A helical minibinder for Shroom family member 4

The target is Shroom family member 4 from Cyprininae, or possibly one domain of it: METVEQLVSFQHIHVQLNGGAPWGFTLKGGLEHGEPLIITKIEEGGKAAQCKKLRVGDELVNINGSALYGSRQEALILIKGSYRVLKIVVRRYADIQIC

The starting binder has 82 residues: GMEELLDKREKEFEEVMKKIKPSPEKEMYETMFRRELKLLRNVIKDIDFFSKEQQEELLEIMLEFVQTSEDMEEKMLKKQNQ

A model of the two together, with the target as the first chain:
Amino acid sequence: METVEQLVSFQHIHVQLNGGAPWGFTLKGGLEHGEPLIITKIEEGGKAAQCKKLRVGDELVNINGSALYGSRQEALILIKGSYRVLKIVVRRYADIQIC
Amino acid sequence: GMEELLDKREKEFEEVMKKIKPSPEKEMYETMFRRELKLLRNVIKDIDFFSKEQQEELLEIMLEFVQTSEDMEEKMLKKQNQ
Repeated sequence: METVEQLVSFQHIHVQLNGGAPWGFTLKGGLEHGEPLIITKIEEGGKAAQCKKLRVGDELVNINGSALYGSRQEALILIKGSYRVLKIVVRRYADIQIC
Repeated sequence: GMEELLDKREKEFEEVMKKIKPSPEKEMYETMFRRELKLLRNVIKDIDFFSKEQQEELLEIMLEFVQTSEDMEEKMLKKQNQ
């Protein structure tokens, strides 16, 4: 009897970037368009790229301890308002391993 | 400066919301506006910790918030007027 109906789950990845803007990633989407906030670009050589934890397609869900309502403007305000340290949590699809 | 601009935008927002009929779309907009305004006010409190370049970026974000909210309210009023 199979007990798993979903083969996909979310993985949450905690990232801290230091040194102030620019942070080196770009967002698309947001609640204004009925869409999740998704990292669409990671600048080569930027802080986001150097942390080696973020990927295009990651959904941004928390900034500096503040769970996002999901507005793109909300996220931009929080990101640009982070003058030295940016702590983010992203959600990434992770396949469920069947053992 | 920045605080006066946000105070004016908030006053305008409150006046426009009095004219808009209740709807899920209005409630969503009000929630987003109030949250974003609060976040902007919090960032402005710490403005002295930002470099001049960062302050310019924050000003751009604030002006975008003002323009976007004015545009949305104009659309809401036009849709309701038909």

The site centers on a target helix bearing Gln73, Glu74, Ile77, Leu78, Lys80 and Gly81, flanked by loops carrying Leu31, Tyr69, Ser71 and Tyr83. The binder meets it with helices 2 and 3 and the loop between them. Each mutant is compared with its parent, the best design up to that point. All structures and binding effects here are computed estimates that await experimental testing.

After the replacement of Glu36 by Asp in helix 2, the binder likely binds as before, so the parent stays. The shorter acid loses a hydrogen bond to target Ser71 but no longer lies near the like charge of target Glu32. The two effects may cancel.

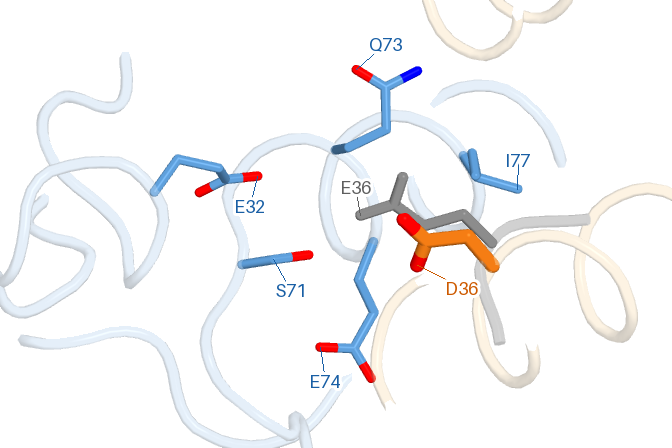
Glu36 to Asp, with the old side chain gray, the new one orange, and target Glu32, Ser71, Gln73 and Ile77 blue. Only one of the repeated predictions is pictured each time, with dashes for its possible hydrogen bonds; the discussion ignores those that don't recur across predictions.

With Phe50 to Met in the loop, the binder is predicted to hold the target more tightly, and this mutant becomes the parent. Both side chains touch target Gly81 and Tyr83, but flexible methionine may fit there more easily. Nearby, binder Asp46 gains contact with target Tyr83, while binder Leu58 leaves target Lys80.

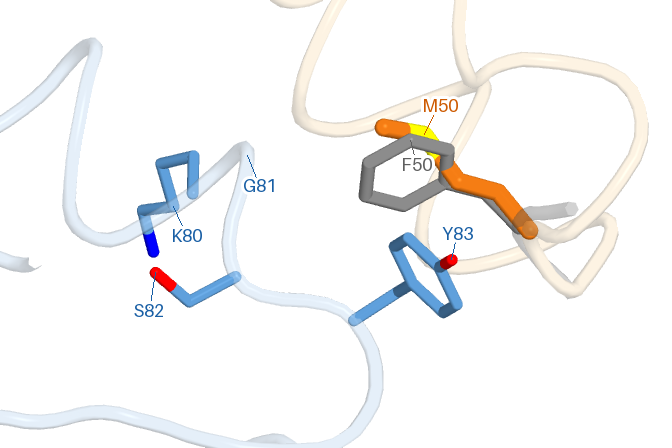
Phe50 to Met, beside target Gly81 and Tyr83.

The mutant combining Leu39 to Arg in helix 2 and Ile61 to Thr in helix 3 is predicted to perform far worse than the parent. Leu39 rests against target Glu74 and Leu78, and Ile61 against target Leu76, Ile77 and Lys80. The mutant cannot be placed reliably, perhaps because two polar groups now face a largely nonpolar patch.

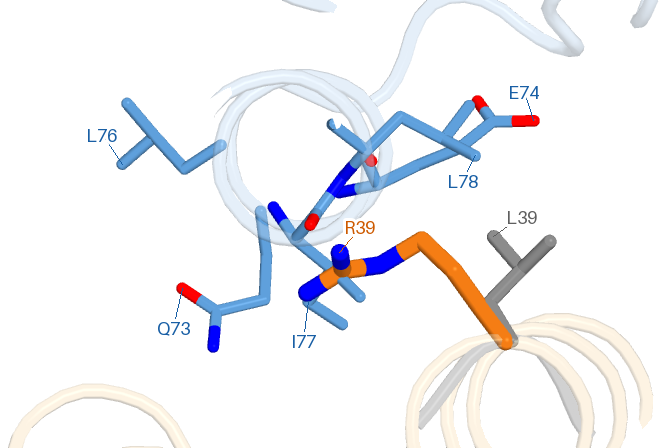
Leu39 to Arg, overlaid on the parent complex near target Glu74, Ile77 and Leu78.

Were the binder to take on Met32 to Tyr in helix 2, the expected result would be a large loss of binding. Methionine lies against target Tyr69. A rigid ring may be too bulky there, although no dependable model of the complex emerges to show it.

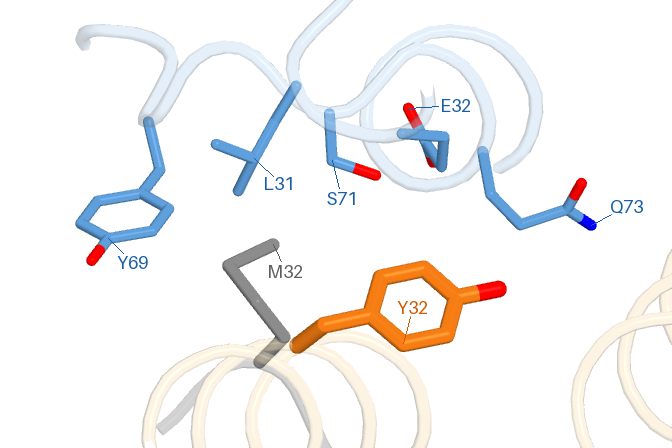
Met32 to Tyr, with target Leu31, Tyr69 and Ser71.

After Glu36 to Leu and Leu39 to Val, both in helix 2, the modelled binder likely binds more loosely. Leucine cannot keep the hydrogen bond to target Ser71, and valine touches target Ile77 and Leu78 but no longer reaches Glu74. Either loss could be responsible.

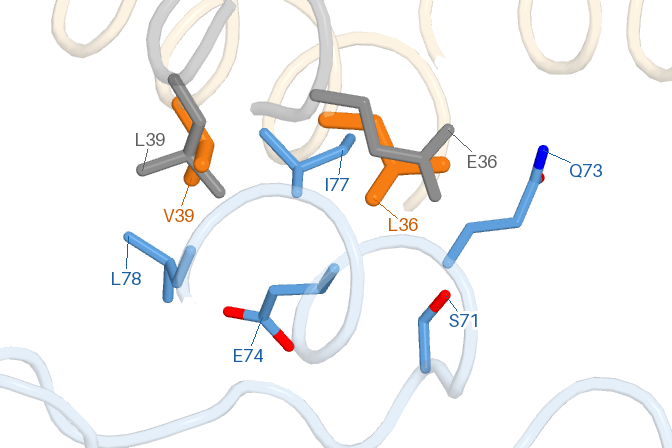
Glu36 to Leu and Leu39 to Val, facing target Ser71, Glu74, Ile77 and Leu78.

With Asp46 to Tyr in helix 2 and Glu64 to Leu in helix 3, the binder is predicted to bind far less tightly. In the parent, Asp46 meets target Tyr83 and Glu64 only grazes target Gln73. The mutant has no well-defined bound arrangement, and these modest contacts do not explain so large an effect.

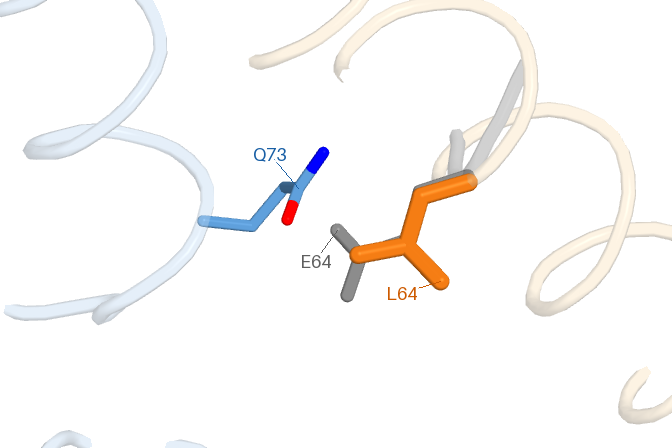
Glu64 to Leu, overlaid on the parent complex beside target Gln73.

The mutant with Leu39 to Val and Val43 to Leu, a turn apart in helix 2, performs far worse than the parent in the predictions, and its placement is uncertain. Val43 sits over target Gly81, where the absence of a side chain allows close approach. Leucine may push the helices apart, while valine at 39 may offer less surface to target Glu74 and Leu78.

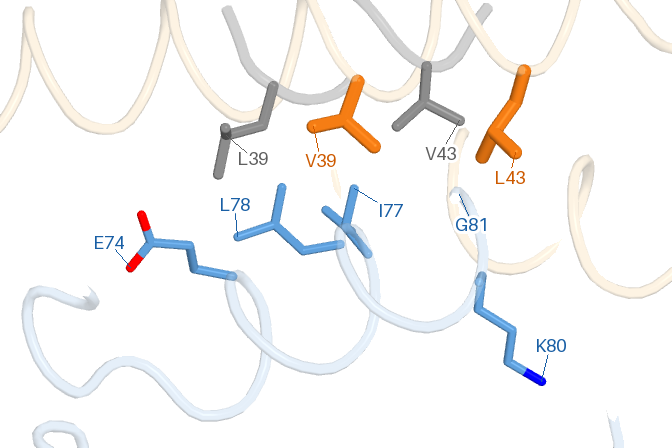
Leu39 to Val and Val43 to Leu, with target Glu74, Leu78 and Gly81.

Were helix 3 to take on Leu58 to Phe and Phe65 to Asn, the result would be an improvement in predicted binding. Leu58 has no steady partner, whereas Phe58 brushes target Ile77 and Lys80, and Asn65 turns a glancing contact with target Gln73 into a hydrogen bond. Either gain may outweigh the packing lost elsewhere at target Glu74 and Gly81. Both replacements are carried forward.

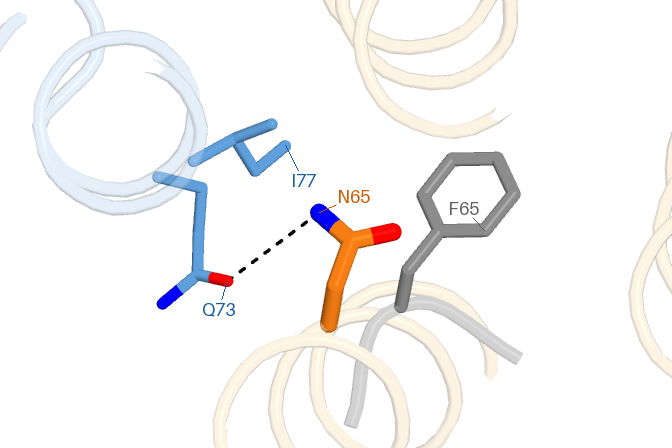
Phe65 to Asn, near target Gln73 and Ile77.

After Leu39 to Tyr and Phe49 to Val in helix 2, the binder is expected to bind far more loosely. No trustworthy complex is obtained. Tyrosine may crowd the space leucine fills at target Glu74 and Leu78, and valine may cover target Tyr83 less well than the ring does.

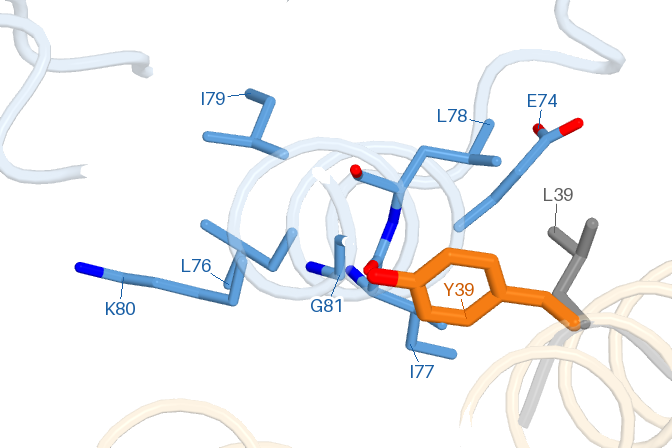
Leu39 to Tyr, overlaid on the parent complex with target Glu74, Ile77 and Leu78.

With Leu39 to Arg alone, the modelled binder appears to bind far less tightly and finds no convincing position on the target. Although target Glu74 offers an opposite charge, leucine's nonpolar fit against that side chain and target Leu78 seems to matter more. This replacement could by itself account for the earlier result with Thr61.

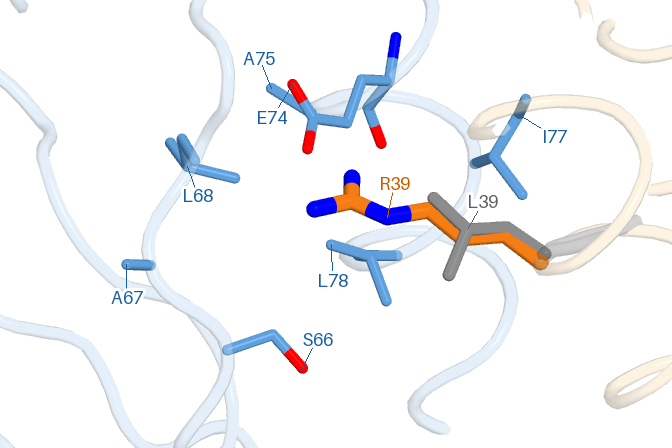
Leu39 to Arg, overlaid on the parent complex among target Ala67, Glu74 and Leu78.

The mutant pairing Glu36 to Phe in helix 2 with Met50 to Ala in the loop is computed to perform far worse than the parent. Phe36 still touches target Gln73, Glu74 and Ile77 but makes no hydrogen bond to Ser71. Ala50 remains against target Tyr83, which now meets binder Val43 and Ile47 and loses binder Phe49. The missing bond, the rearrangement or both may be costly.

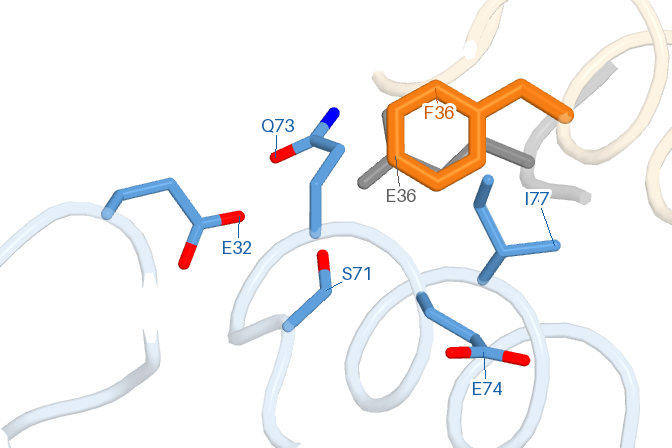
Glu36 to Phe, with target Ser71, Gln73, Glu74 and Ile77.

Were the binder to adopt Leu40 to Phe in helix 2 and Gln54 to Arg in helix 3, a loss of binding would be expected. Position 40 keeps its contact with target Ile77, while Arg54 trades glutamine's packing and backbone hydrogen bond at target Tyr83 for a bond to the target's Lys80 backbone. Binder Val43 and Phe49 also part from target Gly81 and Tyr83, suggesting that this end of the interface loosens.

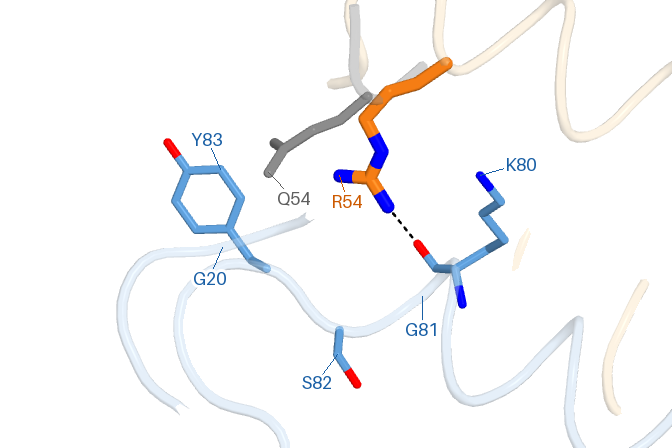
Gln54 to Arg, near target Lys80, Gly81 and Tyr83.

After Arg35 to His and Glu36 to His in helix 2, the binder is predicted to bind tighter, and the pair is kept. His35 replaces a salt bridge to target Glu74 with a hydrogen bond and packing, staying against target Tyr69 but giving up a bond to the target's Ala67 backbone. His36 preserves the hydrogen bond to target Ser71 without placing a negative charge near target Glu32. That relief is a plausible contributor, though neither histidine is tested alone.

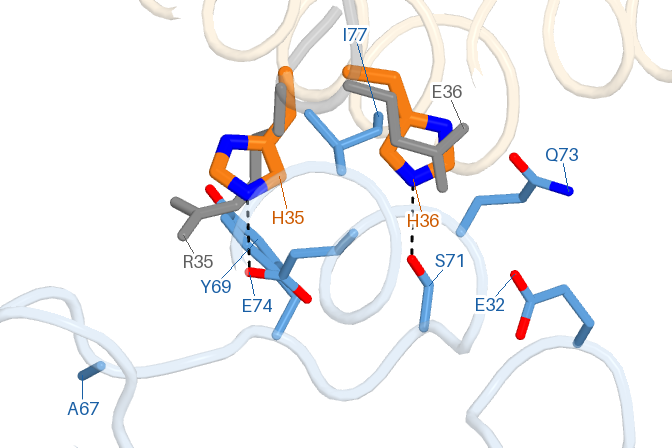
Arg35 to His and Glu36 to His, with target Glu32, Tyr69, Ser71 and Glu74.

With Met50 to Phe in the loop and Ile61 to Val in helix 3, the binder appears far less tightly bound in the predictions. Phe50 touches target Gly81 as well as Tyr83, Val61 retains target Leu76, Ile77 and Lys80, and binder His35 loses target Tyr69. These shifts hardly explain the size of the drop, but the direction agrees with the earlier preference for Met50, and valine may underfill its site.

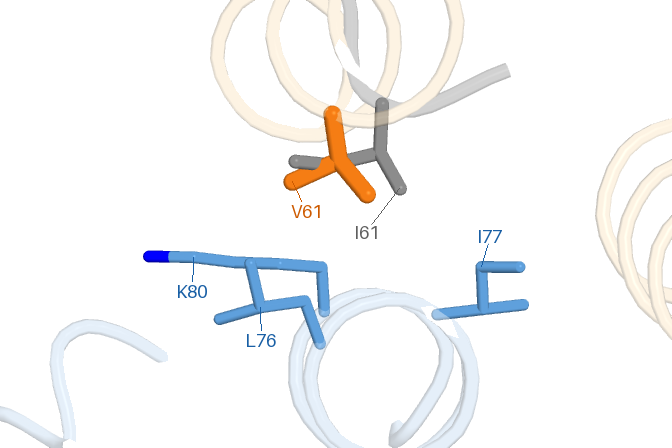
Ile61 to Val, against target Leu76, Ile77 and Lys80.

The mutant carrying Leu39 to Met and Phe49 to Val in helix 2 is predicted to perform far worse than the parent. Methionine keeps leucine's partners and adds target Ile77, and valine still reaches target Tyr83, so the contacts give no clear cause. Leucine's shape or phenylalanine's broad face may matter more than mere touch.

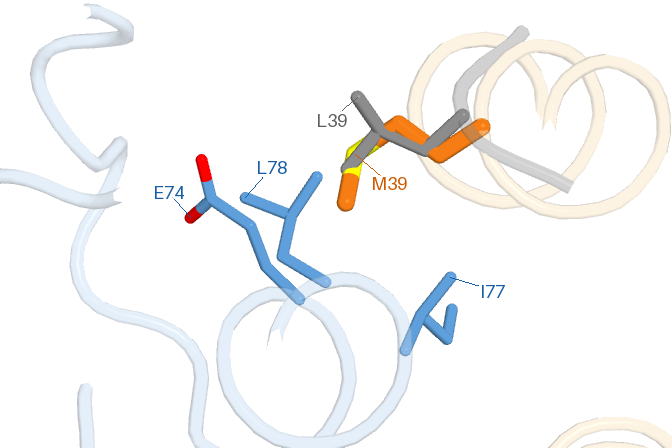
Leu39 to Met, with target Glu74, Ile77 and Leu78.

Were helix 3 to take on Ile61 to Met and Asn65 to Phe, predicted binding would improve. Met61 holds target Ile77 and Lys80 while releasing Leu76, and the restored Phe65 lies against target Gln73, which Asn65 only skims in this parent. Binder Leu39 and Phe58 settle onto target Ile77, and binder Met32 reaches target Leu31. This broader packing may outweigh the lost salt bridge between binder Glu57 and target Lys80. Both replacements are kept.

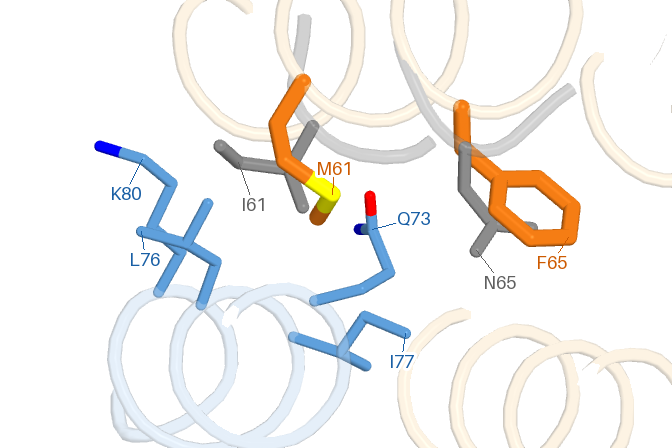
Ile61 to Met and Asn65 to Phe, with target Gln73, Leu76, Ile77 and Lys80.

This last mutant is the best of the series, with a confidently modelled interface and far better predicted binding than the start. It differs from the start by His35, His36, Met50, Phe58 and Met61: GMEELLDKREKEFEEVMKKIKPSPEKEMYETMFRHHLKLLRNVIKDIDFMSKEQQEEFLEMMLEFVQTSEDMEEKMLKKQNQ

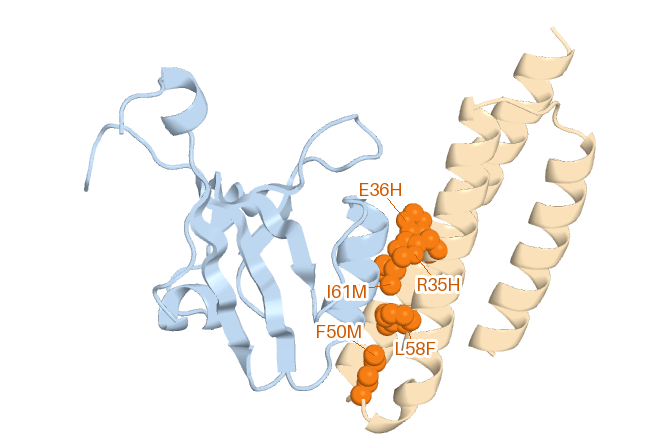
The final complex, with the target pale blue, the binder pale orange and the side chains that differ from the start as orange spheres.

The predictions favor a binder that covers target Ile77, Leu78, Lys80 and Gly81 with closely fitted nonpolar side chains, here Leu39, Leu40, Val43, Phe58 and Met61. At one end, they favor Phe49, a flexible Met50 and a hydrogen-bonding Gln54 around target Tyr83. At the other, they favor Met32 against target Leu31 and Tyr69, and histidines at 35 and 36 that hydrogen-bond to target Glu74 and Ser71. Binder position 65, facing target Gln73, is less settled, since Asn and Phe each appear in an improved pair.

The clearest things to avoid in the binder are arginine at 39 and tyrosine at 32, each strongly disfavored alone. Evidence from paired replacements also cautions against other departures from Leu39, larger residues at 40 and 43, smaller ones at 49, 50 and 61, nonpolar ones at 36, arginine at 54, and Tyr46 together with Leu64.